# Editing a minibinder against Paenibacillaceae regucalcin

The target was regucalcin from Paenibacillaceae.

Target sequence: MGDMQAKAELVWDIRAALGEGPVWDHRTGRLLWVDIEGRRVHCYDPSEAGDHRTIQLEQRVGAAVPRTAGGLVLAMQYGLYRLDMETEQLTKLGDPEEGIEGNRFNDGKCDEAGRFWAGTMNMKESEPTGSLYCLEADGSLRRALEGITTSNGLGWSPDNRTMYYIDTPTRRVDAFDYDGETGGISNRRTVISYEGEKGFPDGMTVDNEGMLWIAEWGGWQVSRWNPQTGERIGRIPVPAAQVTSCAFGGEDYSELYITTARSWIPDEQLAEQPQAGGLFRARPGVKGSAAGFYGG

Starting minibinder: MDKKEKKFIKKAKKLLKKLEKAYKKYEKALESGESGEEAREKLADRAEELKRYIKQVLGFIKDTESFEFIEKALKILFKVSLTLSKGR

The two are predicted to dock like this:
Amino acid sequence: MGDMQAKAELVWDIRAALGEGPVWDHRTGRLLWVDIEGRRVHCYDPSEAGDHRTIQLEQRVGAAVPRTAGGLVLAMQYGLYRLDMETEQLTKLGDPEEGIEGNRFNDGKCDEAGRFWAGTMNMKESEPTGSLYCLEADGSLRRALEGITTSNGLGWSPDNRTMYYIDTPTRRVDAFDYDGETGGISNRRTVISYEGEKGFPDGMTVDNEGMLWIAEWGGWQVSRWNPQTGERIGRIPVPAAQVTSCAFGGEDYSELYITTARSWIPDEQLAEQPQAGGLFRARPGVKGSAAGFYGG
Amino acid sequence: MDKKEKKFIKKAKKLLKKLEKAYKKYEKALESGESGEEAREKLADRAEELKRYIKQVLGFIKDTESFEFIEKALKILFKVSLTLSKGR
């Protein structure tokens, strides 16, 4: 039974300006996520110890994902970086958008093959100057898509044959045929339309039944969608208007972590949602799977 | 419709009018064969203003007619985005 009455519980009242990019690190039992506008990487410890960590950075960070070899790979405003967790030192890996003023990296995620996919956005969101890039495990970098306004949610079907992708202002979720061996994508098509919906599709994750969980900016929820039918099949209400992303975690991937934002909410409305910018967790009755880590 | 929502929609309507003005000016420049760089920049700025404002207030729109206005504004913003892409 698709019981979508799960409740989102506040688990860290950190009041992020723009919480994003959650990823479960199964090796440590902790959730990594970012505060883009706060320029921070957060590491949430769900154990009784509650040994949380925050790393302050000097530029916007859109995504932070574990590396198989240790440390993190980051998609930041001025390029891609490696972060050493012991020293907190950054090493620049490259900037495919050097010379494109007004862009930054936004969402990013690793596939099962260890490729780091990360996309850019125009910070004014007025022109489609962004791209989706794929950083291969060997360190080579390629542009997979161009003409992107606000690169956001991405994920892969459980059979690893479909890649889903959101360029937020299009108000659609697209699917591509996906070659897991090469990372090649083709046959772009719309599978979900947000026309008539009260939110913008932001971050996304795929559950182990192949359904999409989509955080809805301005929508006060994470919604569950069937990409084969294009229909919403569930929702989890969140007590924040700006719901930004989500990821499965926990030892058995039965917990859905949900990030939120406080940025750009009028002050009167922000006072009425005191938990905005917090990290939330729900138990939706369906599981995800282990996140990919960067192979390089 | 409550008092806060009325304020949100009133400002969104003002911003949409400014966007439509800028759009007409840019279209005129394109038809005359002029470069239109200033008009293009103004149009892009007005589109950013309206889009940013809608993103700020969308979560607080409850009235059906208000939401229908917002959807109309989003469709106009999409059309403007296509126009700006062609003019590069």
């Amino acid at each position: 039974m698709g019981d979508m009455q799960a409740k989102a519980e506040l688990v860290w009242d950190i009041r992020a300006a723009l919480g994003e990019g959650p990823v479960w690190d199964h090796r440590t039992g902790r959730l990594l996520w970012v505060d883009i506008e706060g320029r921070r990487v957060h590491c949430y410890d769900p154990s009784e110890a509650g040994d949380h960590r925050t790393i302050q950075l000097e530029q916007r960070v859109g995504a932070a994902v574990p590396r198989t070899a240790g440390g993190l790979v980051l998609a930041m405003q001025y390029g891609l970086y490696r972060l050493d967790m012991e020293t907190e030192q950054l090493t620049k890996l490259g900037d495919p958008e050097e010379g494109i003023e007004g862009n930054r990296f936004n969402d990013g995620k690793c596939d099962e093959a260890g490729r780091f996919w990360a996309g850019t956005m125009n910070m004014k969101e007025s022109e489609p100057t962004g791209s989706l890039y794929c950083l291969e495990a060997d360190g080579s970098l390629r542009r997979a898509l161009e003409g992107i306004t606000t690169s956001n949610g991405l994920g892969w079907s459980p059979d690893n044959r479909t890649m889903y992708y959101i360029d937020t202002p299009t108000r659609r979720v697209d699917a591509f045929d996906y070659d897991g061996e090469t990372g090649g994508i083709s046959n772009r098509r719309t599978v979900i339309s947000y026309e008539g919906e009260k939110g913008f599709p932001d971050g996304m994750t795929v559950d182990n039944e192949g359904m999409l969980w989509i955080a809805e900016w301005g929508g006060w929820q994470v919604s569950r969608w069937n990409p084969q039918t294009g229909e919403r099949i569930g929702r989890i209400p969140v007590p924040a208007a700006q719901v930004t992303s989500c990821a499965f975690g926990g030892e058995d991937y039965s917990e859905l972590y949900i990030t939120t934002a406080r940025s750009w909410i009028p002050d009167e409305q922000l006072a009425e949602q005191p938990q905005a910018g917090g990290l939330f967790r729900a138990r939706p009755g369906v599981k995800g799977s282990a996140a990919g880590f960067y192979g390089g | 419709m409550d008092k806060k929502e009325k304020k949100f929609i009133k400002k969104a309507k003002k911003l949409l009018k400014k966007l439509e003005k800028a759009y007409k000016k840019y279209e005129k420049a394109l038809e005359s064969g002029e470069s239109g760089e200033e008009a293009r920049e103004k149009l892009a700025d007005r589109a950013e203003e309206l889009k940013r404002y809608i993103k700020q207030v969308l979560g607080f729109i409850k009235d059906t007619e208000s939401f229908e206005f917002i959807e109309k504004a989003l469709k106009i913003l999409f059309k403007v985005s296509l126009t700006l892409s062609k003019g590069r």

All structures and binding changes described here were predicted by computation, and none was measured in an experiment.

## L58→I and S85→Y

The first variant, carrying L58→I and S85→Y, was predicted to bind much more tightly than the starting design. In the binder's second helix, L58 had rested on the target's K198, G199 and F200, and the isoleucine kept only F200. In the third helix, the small S85 had hardly reached the target's P128, whereas tyrosine lay against both P128 and G147. The binder's K55 also gained contact with the target's W264.

Proline and glycine offer surfaces that an aromatic ring can cover well, so the tyrosine was a plausible source of the gain, although neither edit was tested alone. This variant became the working design.

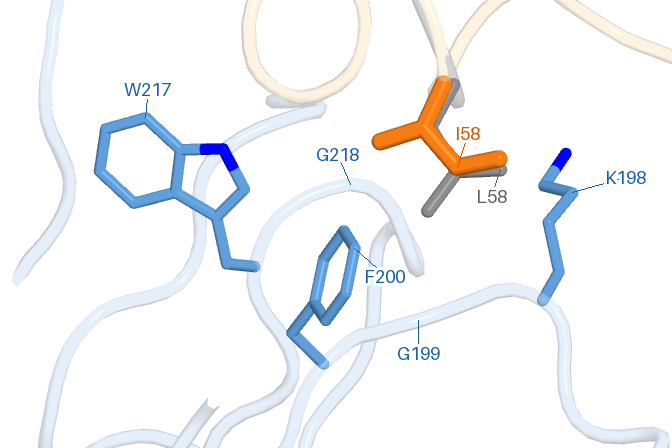
L58→I is shown near the target's K198, G199, F200 and W217, with the old side chain in gray, the new one in orange and target residues in blue. The close-ups each come from a single predicted structure, whose polar contacts are dashed; the text follows the consensus of the predictions, so the two can differ.

## L74→F and L84→F

Together, L74→F and L84→F in the third helix were expected to hurt binding badly. L74 had nestled against the target's R171 and F200, and L84 against its E127. The variant could not be placed on the target with confidence, so its new contacts were unknown. A rigid ring may have been too bulky for a space that leucine already filled, at either position or both. The working design stayed as it was.

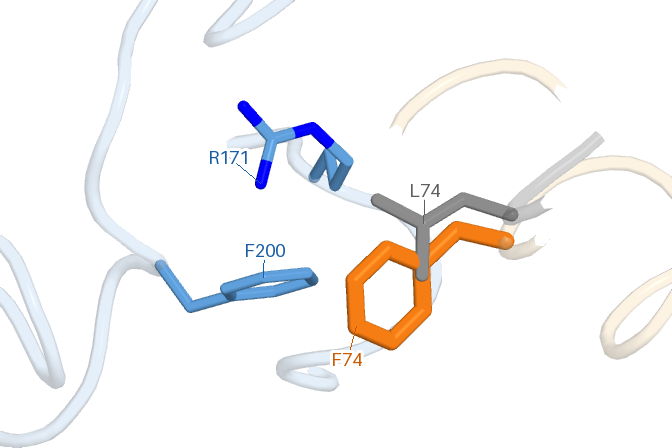
L74→F is shown with the target's R171 and F200.

## F8→R, Q56→K and Y85→F

Predicted binding became far weaker with F8→R, Q56→K and Y85→F. In the working design, F8 in the first helix grazed the target's Q269, Q56 in the second lay on its W264, and Y85 covered its P128 and G147. The edits added positive charge at positions 8 and 56 and removed the hydroxyl at 85. No reliable arrangement of the complex emerged to show which mattered, and all three were discarded.

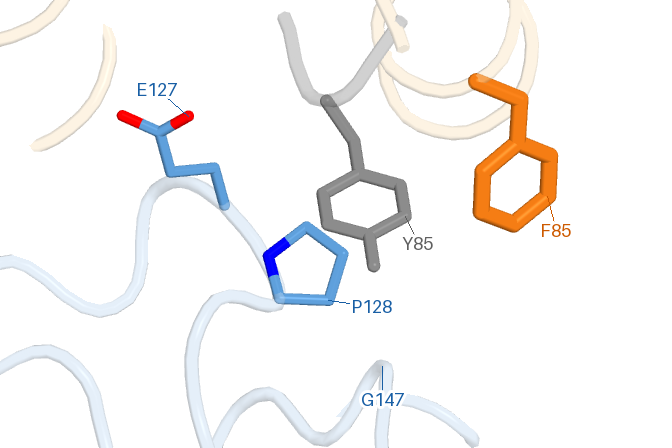
Y85→F is shown near the target's E127, P128 and G147, with the variant superimposed on the earlier design's pose.

## K51→L

On its own, K51→L left predicted binding essentially unchanged. The lysine, in the second helix, had leaned on the target's E125 and hydrogen-bonded to its backbone. Leucine gave up that bond but stayed against E125 and reached the target's F200. The binder's A47 and K55 also picked up contacts, with the target's S126 and F200 respectively. The added nonpolar contact may simply have balanced the lost polar one. The edit was not kept.

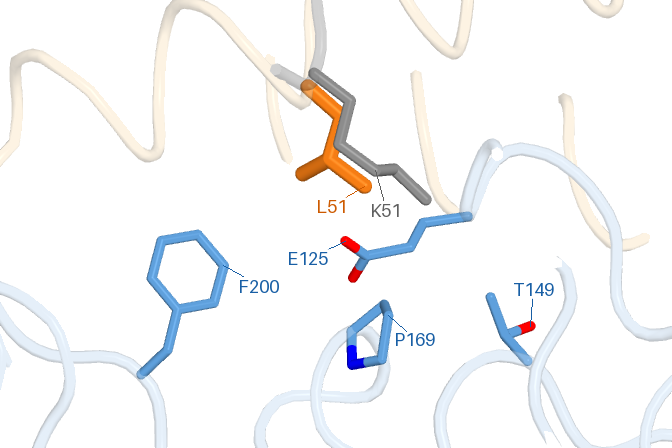
K51→L is shown among the target's E125, T149, P169 and F200.

## K55→I

The variant with K55→I, also in the second helix, was predicted to bind more weakly. K55 had formed a salt bridge with the target's E125 while lying against its W217 and W264. Isoleucine retained the W217 contact and the backbone hydrogen bonds to the target's W217 and Q242, but lost E125 and W264. Elsewhere, the binder's I54 left the target's F200, and its E71 lost a salt bridge to the target's R171.

Lysine combines a long hydrocarbon stem with a charged tip, which probably suited a site offering both tryptophan rings and a carboxylate. A short, branched side chain could serve only part of it. K55 was retained.

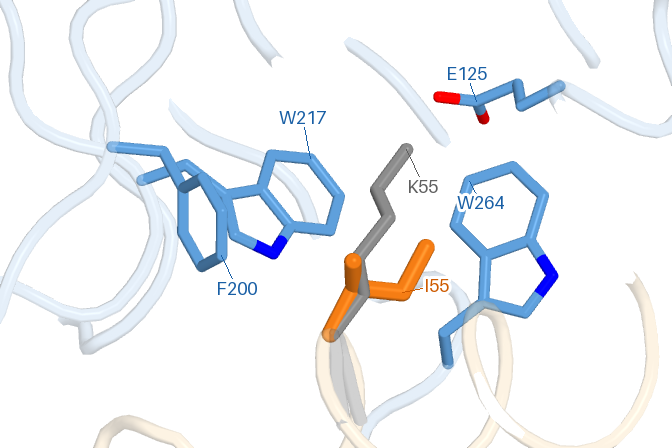
K55→I is shown with the target's E125, F200, W217 and W264.

## F8→Y, R52→Q and L84→M

The combination of F8→Y, R52→Q and L84→M was expected to help. Where F8 had only brushed the target's Q269, tyrosine hydrogen-bonded to both E268 and Q269. R52, in the second helix, had no stable partner in the working design, but the shorter, neutral glutamine bonded to the target's W264 and to the backbone of its K124. M84 rested on the target's E127 much as leucine had. The binder's Q56 and F60 also gained the target's P266, and F60 gained A241 while leaving I265.

The new hydrogen bonds offered a reasonable explanation, since poorly engaged side chains had been replaced by ones whose polar groups found partners. Their separate contributions remained unknown, and all three edits entered the working design.

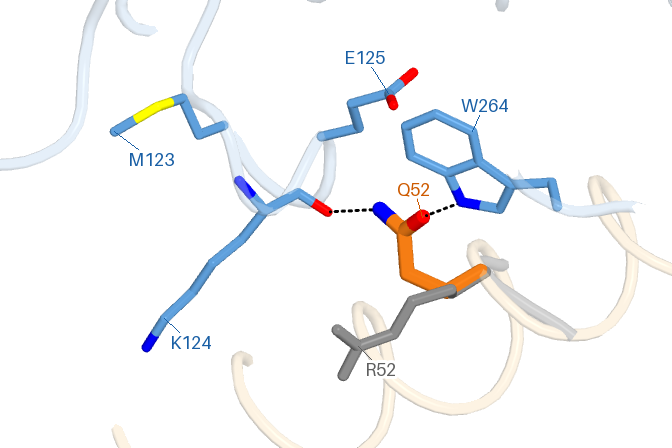
R52→Q is shown with the target's M123, K124, E125 and W264.

## R40→H and F67→Y

Pairing R40→H with F67→Y was expected neither to help nor to hurt. In the second helix, histidine replaced the salt bridge between R40 and the target's E127 with a hydrogen bond. In the third, F67 had lain along the target's G196, E197 and K198. Tyrosine stayed on the last two and added hydrogen bonds to the backbone of E197 and G199. Both edits may have been tolerated, or a gain from one may have masked a loss from the other. Neither was carried forward.

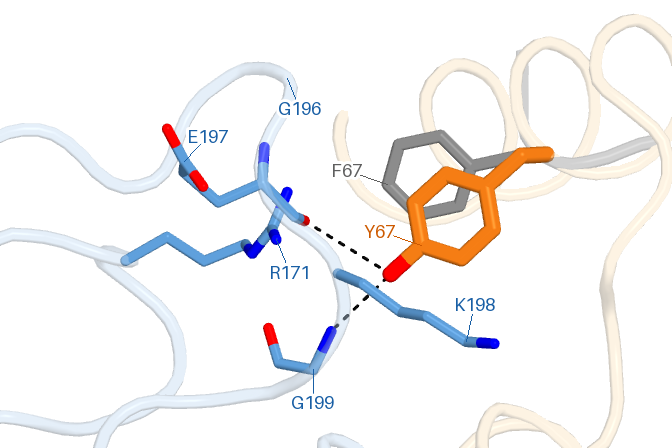
F67→Y is shown beside the target's R171 and its G196 to G199 loop.

## K51→Y and G59→P

With K51→Y and G59→P, predicted binding again held about level. K51, by then only in marginal contact with the target's E125 and P169, gave way to a ring that lay against both and against F200. In the loop after the second helix, proline kept the backbone hydrogen bond that G59 made to the target's W220, and pressed against G218, W220 and A241.

Other contacts shifted too. The binder's Q52 traded its bond to the target's W264 for one to E125, while K55 gained F200 but lost W264 and its backbone bond to W217. Proline restricts the backbone, and such shifts may have offset the extra packing. The working design was left unchanged.

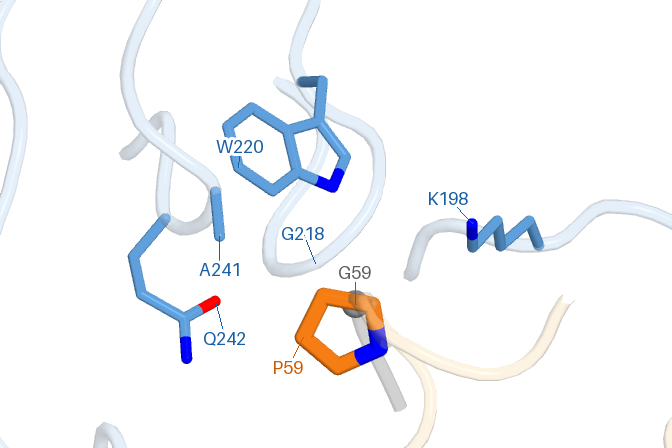
G59→P is shown with the target's G218, W220, A241 and Q242.

## F60→Y

The single edit F60→Y was expected to hurt a great deal. F60, in the same binder loop, had sat among the target's W220, A241, P266 and Q269. Tyrosine stayed against W220 and Q269 and hydrogen-bonded to Q269 and Q273, but lost A241 and P266. The binder's Q52 lost its bonds to the target's K124 and W264, and K55 came away from W264.

The hydroxyl may have forced the ring out of a close, largely nonpolar fit and disturbed the neighboring helix. Neither the new hydrogen bonds nor a salt bridge gained between the binder's K4 and the target's E272 made up the difference, and F60 was retained.

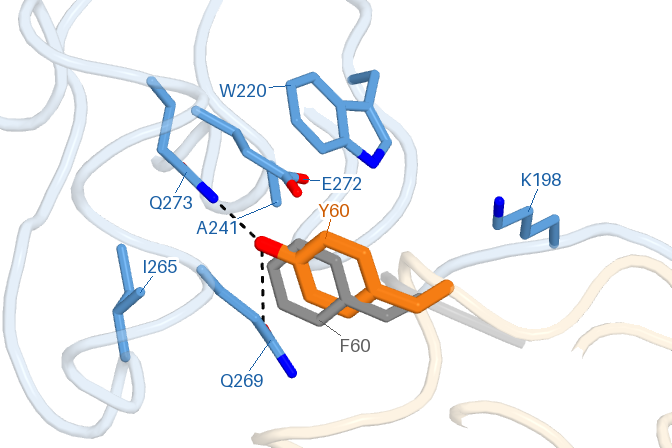
F60→Y is shown among the target's W220, A241, I265, Q269 and Q273.

## Q52→W, F60→L and F78→I

A variant combining Q52→W, F60→L and F78→I was predicted to bind far more weakly. It put a bulky ring where Q52 had hydrogen-bonded to the target's K124 and W264. It also removed the rings of F60, beside the target's W220, and F78, which lay in the third helix against the target's T170. The modelled complex was too uncertain to reveal new contacts. Crowding at 52 or poorer filling at 60 or 78 could each have contributed, and the variant was set aside.

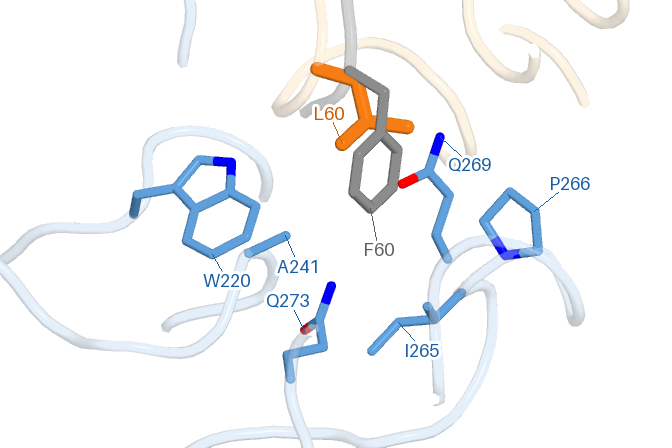
F60→L is shown near the target's W220, A241, P266 and Q269, with the variant overlaid on the earlier design's pose.

## Y8→H, K55→R and E71→Y

Introducing Y8→H, K55→R and E71→Y together was expected to hurt severely. Y8 had bonded to the target's E268 and Q269, and K55 had paired with its E125. E71, in the third helix, had made a salt bridge to the target's R171 and a hydrogen bond to the backbone of G196. Histidine is shorter than tyrosine, arginine has a broader tip than lysine, and tyrosine lacks glutamate's charge. Without a trustworthy model of the complex, the loss could not be traced to any one of these differences. None of the edits was kept.

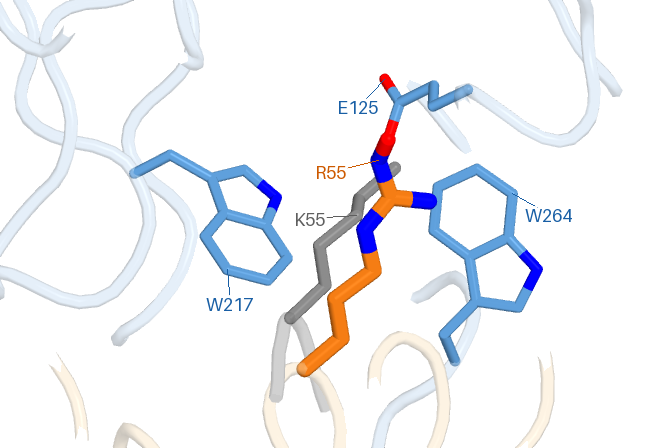
K55→R is shown with the target's E125, W217 and W264.

## F60→Y and R88→K

When F60→Y was combined with R88→K, predicted binding was much weaker than for the working design. Y60 again lost the target's A241 and P266, this time without the hydrogen bonds to Q269 and Q273, and the binder's Q52 and K55 lost the same contacts as before. At the binder's C-terminus, R88 had formed a salt bridge with the target's E127, whereas lysine merely skimmed E127 and T129. Because F60→Y alone had caused a large drop, the cost of R88→K could not be judged. Both edits were dropped.

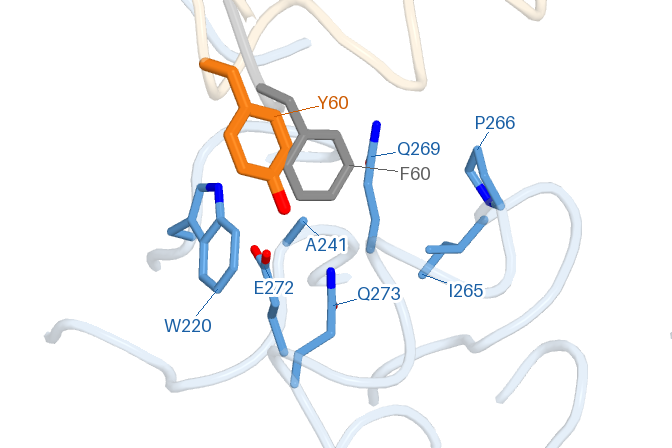
F60→Y is shown with the target's W220, A241, P266, Q269 and Q273.

## R40→V, I61→L and R88→Q

The edits R40→V, I61→L and R88→Q gave a variant predicted to bind much more weakly. Both arginines had formed salt bridges with the target's E127, and neither replacement held a lasting contact. Position 61, in the binder's loop, stayed at the fringe of the target's K198 with either side chain. The binder's Q52 and K55 lost the target's W264, although K4, Q56 and F60 gained contacts nearby. Removing the positive charges around E127 was the likeliest cause, though it was not isolated. The working design kept its original residues.

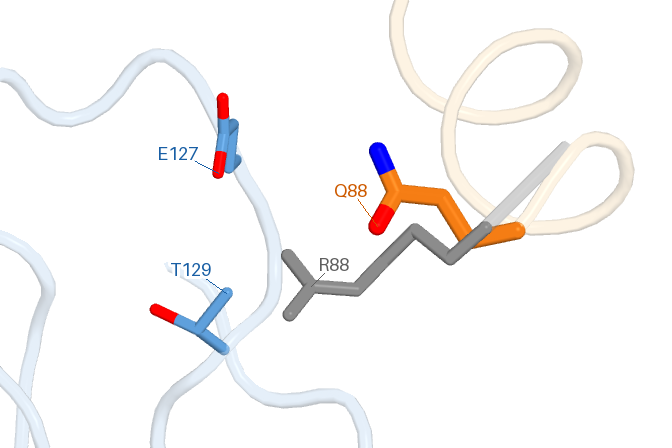
R88→Q is shown with the target's E127 and T129.

## K51→F

With K51→F alone, the binder was predicted to bind more tightly. Lysine had scarcely engaged the target's E125 and P169, while phenylalanine settled against both and against F200. The binder's Q52 gained a hydrogen bond to the target's E125, although K55 lost its contact with W264.

A flat, nonpolar ring probably suited the proline and phenylalanine surfaces of this patch. Leucine, tried in an earlier working design, had reached F200 but not P169. Tyrosine had reached the same residues as phenylalanine with no net gain, but its hydroxyl or the accompanying G59→P might have cancelled the benefit. K51→F joined the working design.

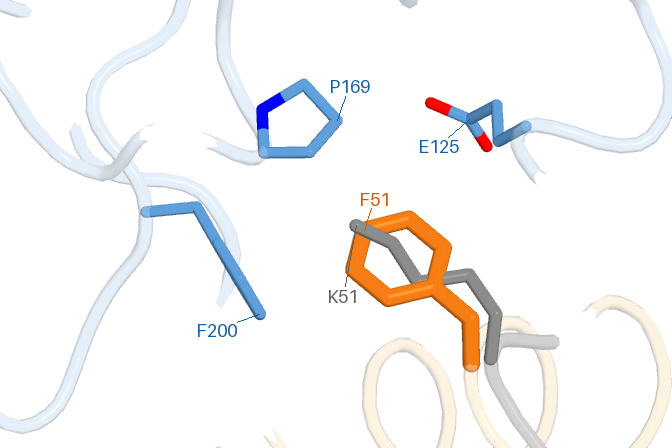
K51→F is shown with the target's E125, P169 and F200.

## R40→N, Q56→L and E71→S

Taken together, R40→N, Q56→L and E71→S were expected to hurt. Leucine kept the contacts of Q56 with the target's W264 and P266 and added I265. However, N40 and S71 found no stable partners, so the salt bridges to the target's E127 and R171 disappeared, along with the bond to the G196 backbone. The binder's D45 also lost its salt bridge to the target's K124. The lost polar contacts apparently outweighed any benefit from extra packing, and the variant was not adopted.

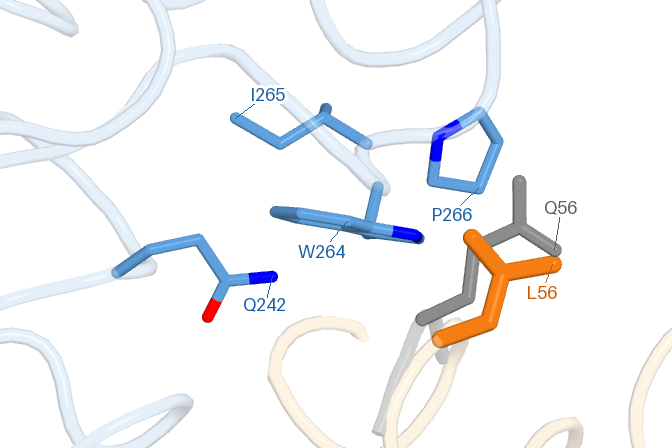
Q56→L is shown with the target's Q242, W264, I265 and P266.

## The final design

The best design overall was the K51→F variant, which also carried F8→Y, R52→Q, L58→I, L84→M and S85→Y. Its interface was modelled with confidence, and it was predicted to bind much more tightly than the starting design.

Final minibinder: MDKKEKKYIKKAKKLLKKLEKAYKKYEKALESGESGEEAREKLADRAEELFQYIKQVIGFIKDTESFEFIEKALKILFKVSLTMYKGR

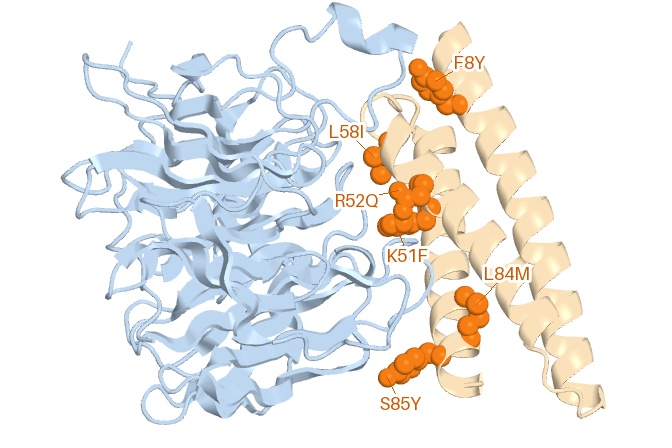
The final complex is shown with the target in pale blue, the binder in pale orange and side chains that differ from the start as orange spheres.

## What this target wants from a binder

The predictions favored well-fitted rings on the target's nonpolar patches. The clearest cases were phenylalanine at binder position 51, against the target's P169 and F200, and at 60, against its W220, A241 and P266. Aliphatic side chains at binder positions 54, 58 and 74 completed the cover of the target's F200. Tyrosine at 85, over the target's P128 and G147, had support only as part of a combined change.

Around these patches, the predictions favored matched polar groups. Lysine at binder position 55 had the most direct support, pairing with the target's E125 while lying along W217. Grouped edits also pointed to arginines at 40 and 88 facing the target's E127, glutamate at 71 facing its R171, tyrosine at 8 bonding to its E268 and Q269, and glutamine at 52 bonding to its K124, E125 and W264.

The predictions argued most clearly against tyrosine at binder position 60 and isoleucine at 55. They also cautioned against placing phenylalanine at both 74 and 84, or removing several salt bridges at once. Added contacts were not enough for tighter predicted binding when they came at the expense of existing ones.